# Mutating a minibinder against a cytochrome P460 domain

The target is a cytochrome P460 domain-containing protein from Pseudomonadota.

Target sequence: MSKAAWFLALTLIASAAVAGDERIAFPSDYKSTFTNYLNLDRIQNEDQIIHLFANDTAIEAAQAGRELPNGSVLVGEIYAARKDENGKVQKSSLGLRIRDKLAAVAVMQKGENWGAAMPEDLRNGDWDFAIFSPEGKRLEKDLNACRQCHAPLAGTQHLFSLEHLAR

The site combines strand residues (Leu40, Ile50, Leu52, Leu74, Met108), a loop carrying Ile43 and Gln44, and a stretch of helices and loops from Lys141 to His164. The binder has 63 residues and four helices.

Starting binder: DEEEIKKLYEKLKRMMKEAGDFEDFAANNPEFWKIYRKIIKMIKKNPSESYRNYWKELKKMAI

The two are predicted to dock like this:
């Protein structure tokens, strides 16, 4: 048996662990080509604001009342919220957080059979997740927090914001 | 039922408020996910107006 056969076997085992977030490219043109459809103060982090974008594939399916197809891409711009001199989150006179610097860019993308290898409690249909720096550099984060939060939402296609996509 | 979901939701909110880095907290806290999943299950099972209000609040987790 050749050394190449052993190398191929080891390569197959290793690639399964990384395939999740590497399937998702940073959508570098999202600010100009996606639709910003929802902005809000996040409840799980009192000092964060999120701005949500979706590509036309996702928007058109949602408006038609159809399941979002493979190739749907959602982007979440995660901003820090402005803090006062005592480190407390500032609120505007309208009771809203005030945007400070962009901290991260989260991406959800749906691809054919992407959920097949996921454990059931981490499976989000064929959605998967990635997170990037503001400059588009892939971040090494535990994406299972994303998967666990979205997994029980099958009735709304694993999305918190589906209603707003279908505007 | 409504008193139970209220208690669970208030506990969930306290856990999120007391978390430093939420991603770190969530990765190491199976009780959080247990409570979260129970609330979601209760909302799905009993779609009353008061239960829909809890869903409206949870949607602010966003994306």
């Amino acid at each position: 048996m050749s050394k190449a056969a052993w190398f191929l076997a080891l390569t197959l085992i290793a690639s399964a662990a990384v395939a999740g977030d590497e399937r998702i490219a940073f959508p570098s043109d999202y600010k100009s080509t996606f639709t910003n459809y929802l902005n809000l103060d996040r409840i799980q982090n009192e000092d964060q604001i999120i701005h949500l974008f979706a590509n036309d594939t996702a928007i058109e399916a949602a408006q038609a009342g159809r399941e979002l197809p493979n190739g749907s891409v959602l982007v979440g711009e995660i901003y820090a919220a402005r803090k006062d001199e005592n480190g407390k989150v500032q609120k505007s006179s309208l009771g809203l957080r005030i945007r400070d610097k962009l901290a991260a860019v989260a991406v959800m993308q749906k691809g054919e059979n992407w959920g097949a290898a996921m454990p059931e409690d981490l499976r989000n249909g064929d959605w998967d997740f990635a997170i990037f720096s503001p400059e588009g550099k892939r971040l090494e984060k535990d994406l299972n927090a994303c998967r666990q939060c979205h997994a029980p939402l099958a009735g709304t296609q694993h999305l918190f914001s589906l209603e707003h996509l279908a505007r | 039922d409504e008193e139970e979901i209220k208690k669970l939701y208030e506990k969930l909110k306290r856990m999120m408020k007391e978390a430093g880095d939420f991603e770190d907290f969530a990765a190491n806290n199976p009780e959080f996910w247990k409570i979260y999943r129970k609330i979601i299950k209760m909302i799905k099972k009993n779609p009353s107006e008061s239960y829909r209000n809890y869903w409206k609040e949870l949607k602010k987790m966003a994306i």

All structures and binding effects here come from computation, not measurement. Each mutant is made from the baseline, the best design so far, and compared with it.

## E2D and I63L

What happens with E2D in helix 1 and I63L at the binder's C-terminus?

The mutant is predicted to bind more tightly and becomes the baseline. Position 2 has no steady target contact either way. Leu63 keeps isoleucine's contacts with the target's Leu52, Met108 and Phe160 backbone, while adding Leu74 and a backbone hydrogen bond to Ser161. Leucine may fit this hydrophobic patch better, although neither mutation is tested alone.

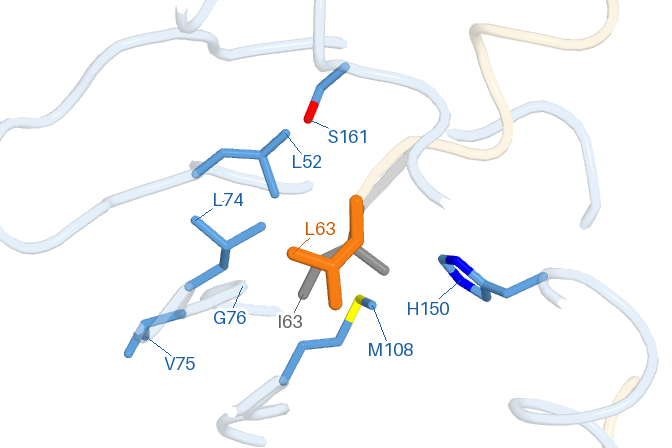
I63L near the target's Leu52, Leu74 and Met108, with the old side chain gray, the new one orange and target residues blue. Here and below, any dashes link polar atoms that lie close in one sampled model; a bond that most other predictions lack is treated as absent in the text.

## A27L

How does A27L, in helix 2, fare?

Tighter binding is predicted, and Leu27 is kept. Alanine only grazes the target's Asp142, whereas leucine lies against Asp142, Asn144 and Ala145. The larger side chain probably covers surface that a methyl group cannot reach.

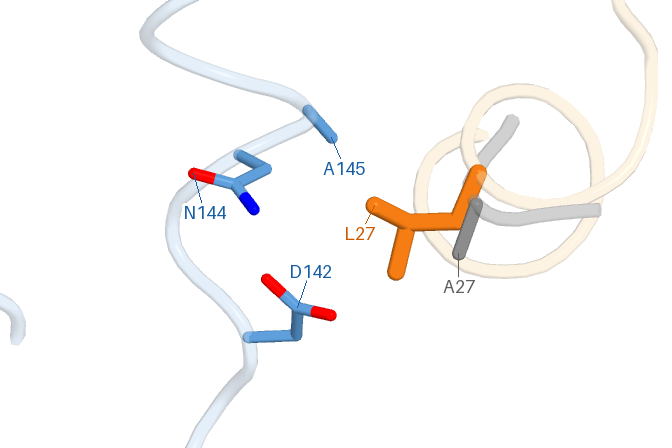
A27L beside the target's Asp142, Asn144 and Ala145.

## M16I and M61I

What follows from M16I in helix 1 together with M61I in helix 4?

This mutant is predicted to bind far more weakly and is dropped. In the baseline, both methionines rest on the target's Ile43 and Gln44, and Met61 also reaches Cys149 and Phe160. Isoleucine is shorter and less flexible, but no reliable complex emerges to show whether that matters.

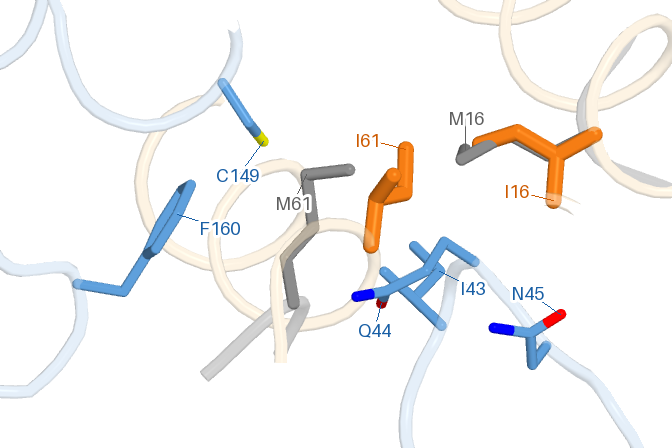
M16I and M61I laid onto the baseline's pose, near the target's Ile43, Gln44 and Phe160.

## M61I and A62G

And if M61I is paired with A62G, in the binder's tail?

Much weaker binding is predicted, so the baseline stands. Glycine removes the methyl group that touches the target's Leu40 and makes the backbone more flexible. The mutant cannot be placed with confidence, and the two mutations' effects cannot be separated.

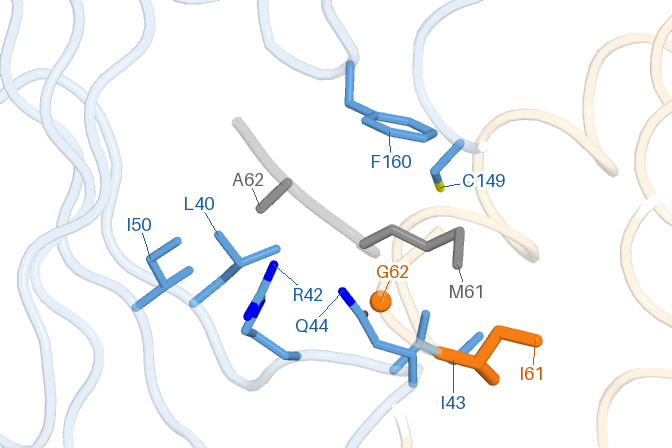
M61I and A62G laid onto the baseline's pose, near the target's Leu40, Ile43 and Phe160.

## M16I and K59Q

What does M16I do alongside K59Q, in helix 4?

The pair is predicted to bind far more weakly and is discarded. The baseline's Lys59 forms a salt bridge with the target's Glu163, which neutral glutamine cannot do. Without a dependable pose, however, that loss cannot be singled out as the cause.

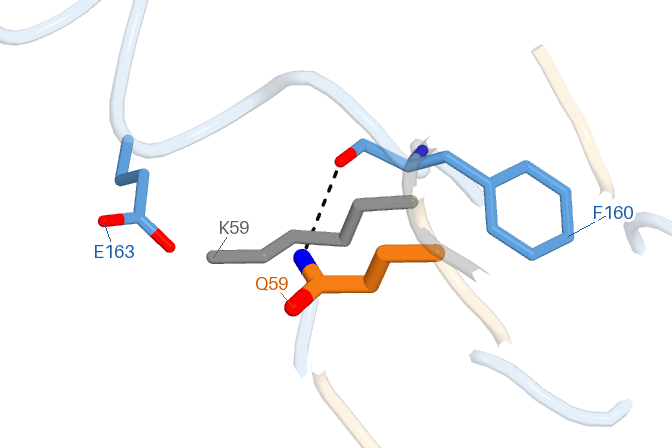
K59Q with the target's Phe160 and Glu163.

## A62I and L63H

How does the tail respond to A62I and L63H?

Predicted binding is far weaker, and neither mutation stays. The binding mode is unresolved. Isoleucine may crowd the space by the target's Leu40, or polar histidine may be a poor match for Leu52, Leu74 and Met108.

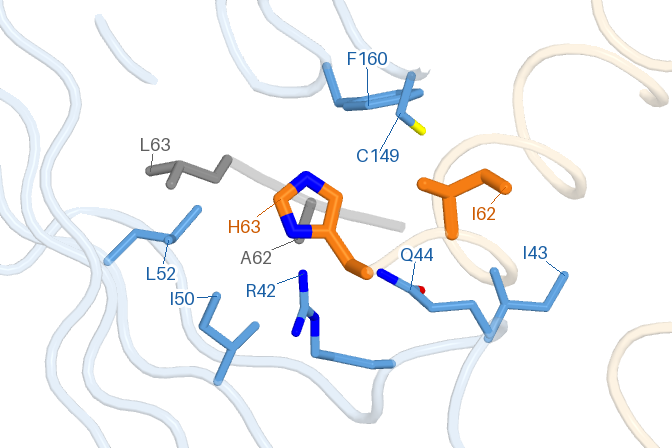
A62I and L63H laid onto the baseline's pose, near the target's Ile50, Leu52 and Phe160.

## A62M

What about A62M by itself?

It is predicted to bind much more weakly and is set aside. No trustworthy pose is found, but here a single mutation is responsible. The likely reading is that alanine's place against the target's Leu40 leaves little room for a larger side chain, even a flexible one.

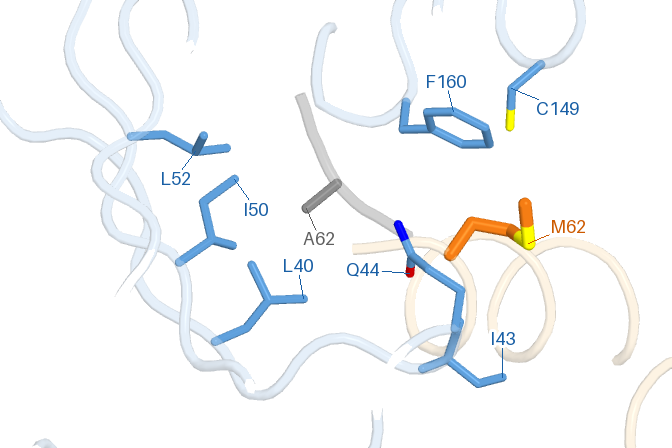
A62M laid onto the baseline's pose, near the target's Leu40, Ile50 and Leu52.

## M16I

What is the effect of M16I alone?

Far weaker binding is predicted, with no credible pose, so Met16 stays. This baseline may depend on methionine's reach to the target's Ile43 and Gln44. M16I could therefore account for the results of both earlier pairs containing it.

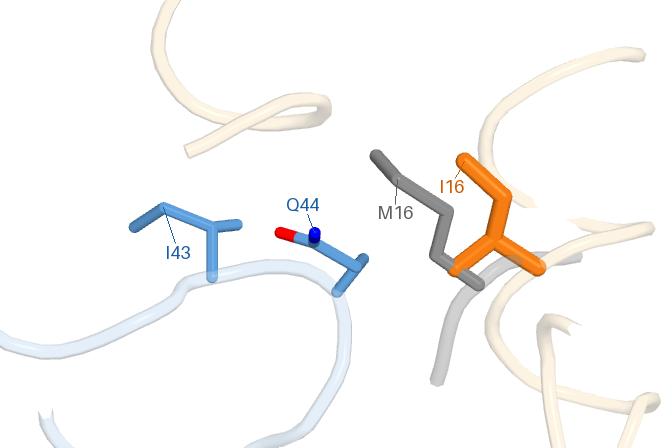
M16I beside the target's Ile43 and Gln44.

## K13M and K59Q

How does K59Q fare with K13M, in helix 1?

The mutant is predicted to bind more tightly, and both mutations carry forward. Lys13 has no lasting target contact, but Met13 settles on the target's hydrophobic Ile43, which the binder's Met16 now leaves. Gln59 trades the Glu163 salt bridge for a hydrogen bond to the target's Phe160 backbone. The salt bridge thus appears dispensable, though the credit cannot be divided.

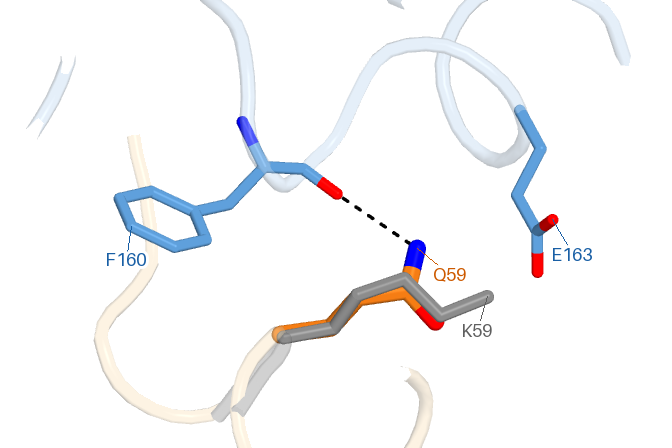
K59Q near the target's Phe160 and Glu163.

## L58M and Q59M

What comes of L58M and Q59M, neighbors in helix 4?

Binding is predicted to be far weaker, leaving the baseline unchanged. Position 58 only brushes the target's Phe160 with either residue. Met59 lies against Leu153 and Phe160 but gives up glutamine's hydrogen bond. Some contacts form elsewhere, while the binder's Trp55 leaves Phe160 and its Ile40 leaves Leu153. Met59 may be competing for surface that is already covered.

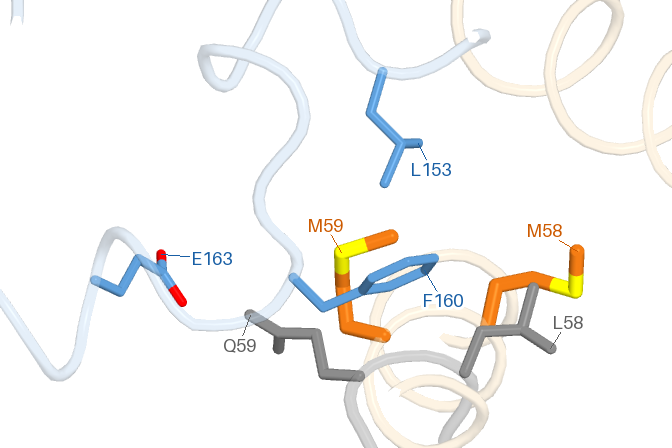
L58M and Q59M near the target's Leu153, Phe160 and Glu163.

## N46L and M61I

What happens when M61I accompanies N46L, in a binder loop?

The mutant is predicted to bind much more weakly and is not kept. Asn46 makes no steady target contact, and the mutant has no reliable pose to inspect. Suspicion falls on losing Met61's packing between the target's Ile43 and Phe160, but an effect of Leu46 on the fold remains possible.

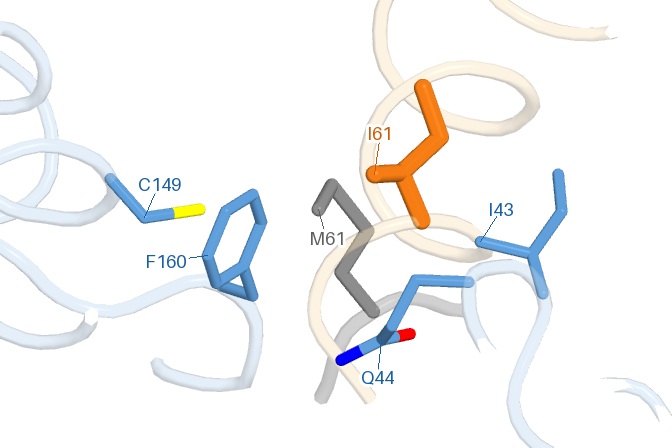
M61I laid onto the baseline's pose, among the target's Ile43, Gln44, Cys149 and Phe160.

## E23D and W33M

What results from E23D in helix 2 with W33M in helix 3?

This pair is predicted to bind more tightly and becomes the baseline. Asp23 keeps glutamate's contact with the target's Ala145 and adds a salt bridge to Lys141. Met33 retains tryptophan's packing on Gln148 and Cys149 without its hydrogen bond, and the binder's Ala26 backbone now bonds to Gln148. The binder's Phe22 also reaches Cys149, as Met61 lets go of it. These smaller side chains may seat helix 2 better, though neither is tested separately.

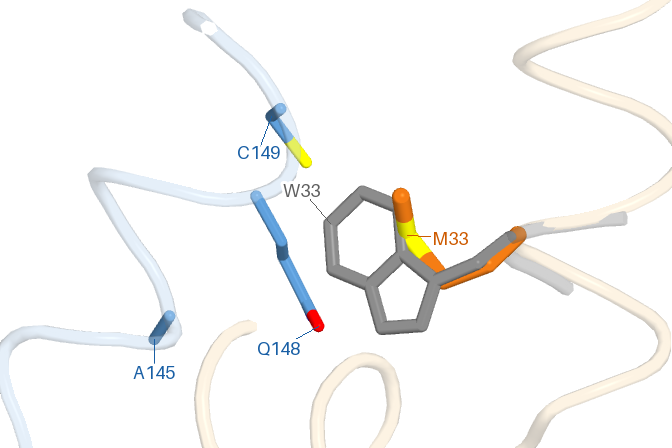
W33M beside the target's Ala145, Gln148 and Cys149.

## M16I and A62G

How do M16I and A62G behave on this baseline?

Predicted binding is about the same, and neither is adopted. Ile16 touches the target's Gln44 as methionine does. Gly62 merely skims Leu40 and Ile50, where alanine packs, while the binder's Leu63 gains a backbone hydrogen bond with Ser161. Position 16 may matter less now that Met13 covers the target's Ile43.

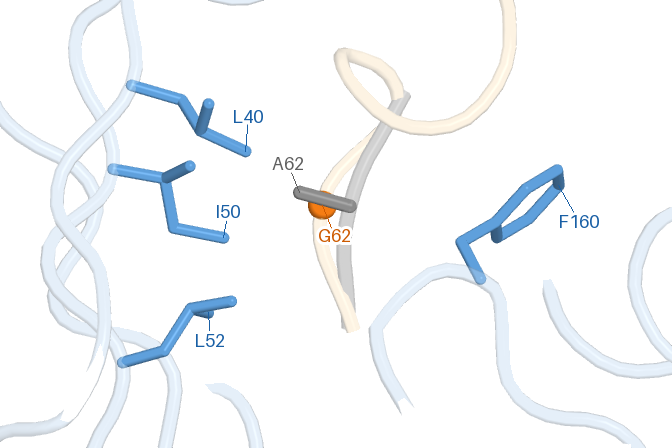
A62G near the target's Leu40, Ile50, Leu52 and Phe160.

## L27F

What does L27F do in helix 2?

The mutant is predicted to bind more weakly, so leucine remains. Phenylalanine keeps the contacts with the target's Asp142, Asn144 and Ala145 and adds Gln148. The contacts alone do not explain the decline; a rigid ring may suit this largely polar patch less well.

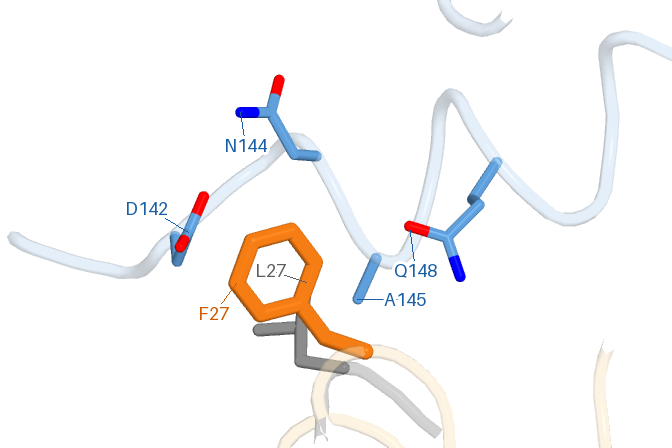
L27F with the target's Asp142, Asn144, Ala145 and Gln148.

## D1S and M61I

What about D1S, at the N-terminus, with M61I?

No real change in binding is predicted, and the baseline holds. Position 1 has no steady target contact. Ile61 loses the target's Ile43 but keeps packing against Gln44 and Phe160, along with backbone hydrogen bonds to Arg42 and Gln44. The binder's Gln59 gains hydrogen bonds to Glu163 and His164. Unlike the earlier baselines given M61I, this one does not use Met61 to cover Cys149, which may explain the tolerance.

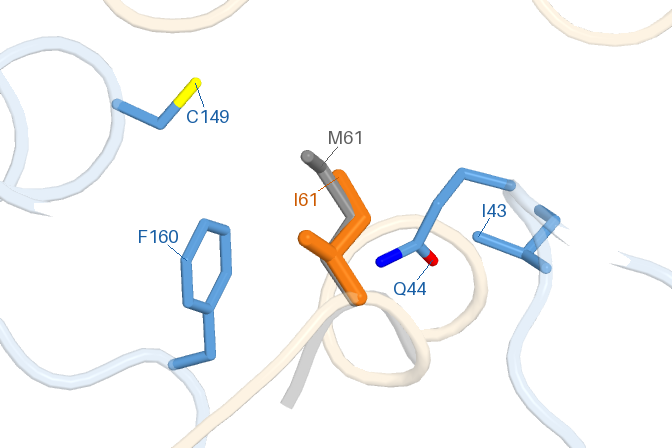
M61I among the target's Ile43, Gln44, Cys149 and Phe160.

## Y9M and M33S

How do Y9M in helix 1 and M33S in helix 3 turn out?

Far weaker binding is predicted, and both are dropped. Met9 loses tyrosine's faint touch on the target's Ile43. Serine, small and polar, no longer reaches Gln148 or Cys149, and the binder's Leu63 slips off Leu74. The lost packing at position 33 is the likelier cause, but Y9M may contribute.

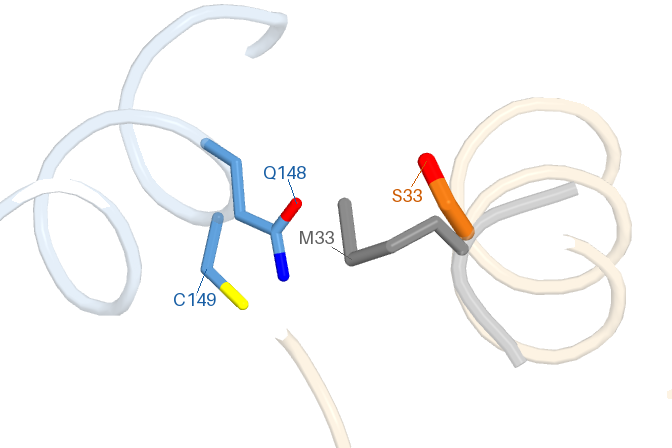
M33S beside the target's Gln148 and Cys149.

## M16I

What does M16I alone do on the current baseline?

It is predicted to bind about as tightly, and Met16 is retained. Either residue rests on the target's Gln44, though the binder's Phe22 loses Cys149 in the mutant. The contrast with the earlier M16I mutant shows that a mutation's predicted cost depends on the rest of the binder.

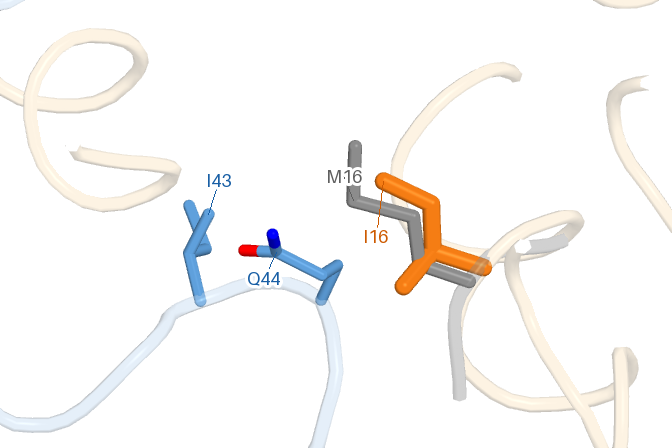
M16I near the target's Ile43 and Gln44.

## The resulting design

The best design carries E2D, K13M, E23D, A27L, W33M, K59Q and I63L. It is predicted to bind far more tightly than the starting binder, with a confidently modelled interface.

Final binder: DDEEIKKLYEKLMRMMKEAGDFDDFALNNPEFMKIYRKIIKMIKKNPSESYRNYWKELQKMAL

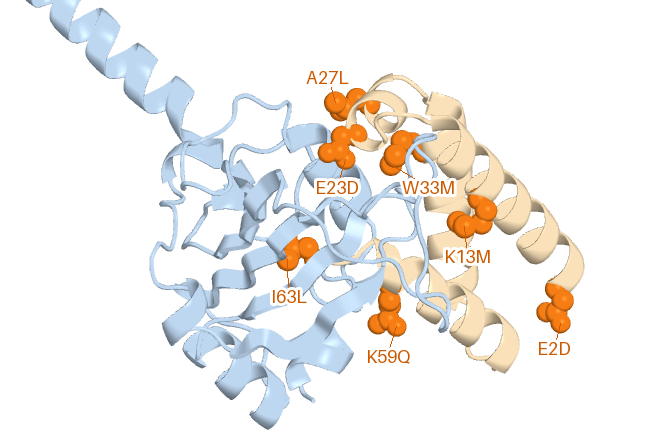
The final complex, with the target pale blue, the binder pale orange and side chains that differ from the start as orange spheres.

## What does this target want from a binder?

At the binder's tail, the predictions favor leucine at 63 against the target's Leu52, Leu74 and Met108, preceded by a small residue at 62. The backbone of binder residues 60 and 61 hydrogen-bonds to the target's Arg42–Gln44 loop, with Met13, Met16 and Met61 packing around it.

Along the target's Lys141–Cys149 stretch, they favor aspartate at 23 opposite Lys141, leucine at 27 and methionine at 33. The binder's Tyr36, Ile40 and Trp55, never mutated here, cover the target's Pro152, Leu153 and Phe160, while polar Gln59 bonds to the Phe160 backbone.

The predictions argue against bulk at 62 and phenylalanine at 27. Less certainly, since they appear only in pairs, they disfavor serine at 33, methionine at 59 and histidine at 63. Isoleucine at 16 or 61 is tolerated only in the final background, and brings no predicted gain there.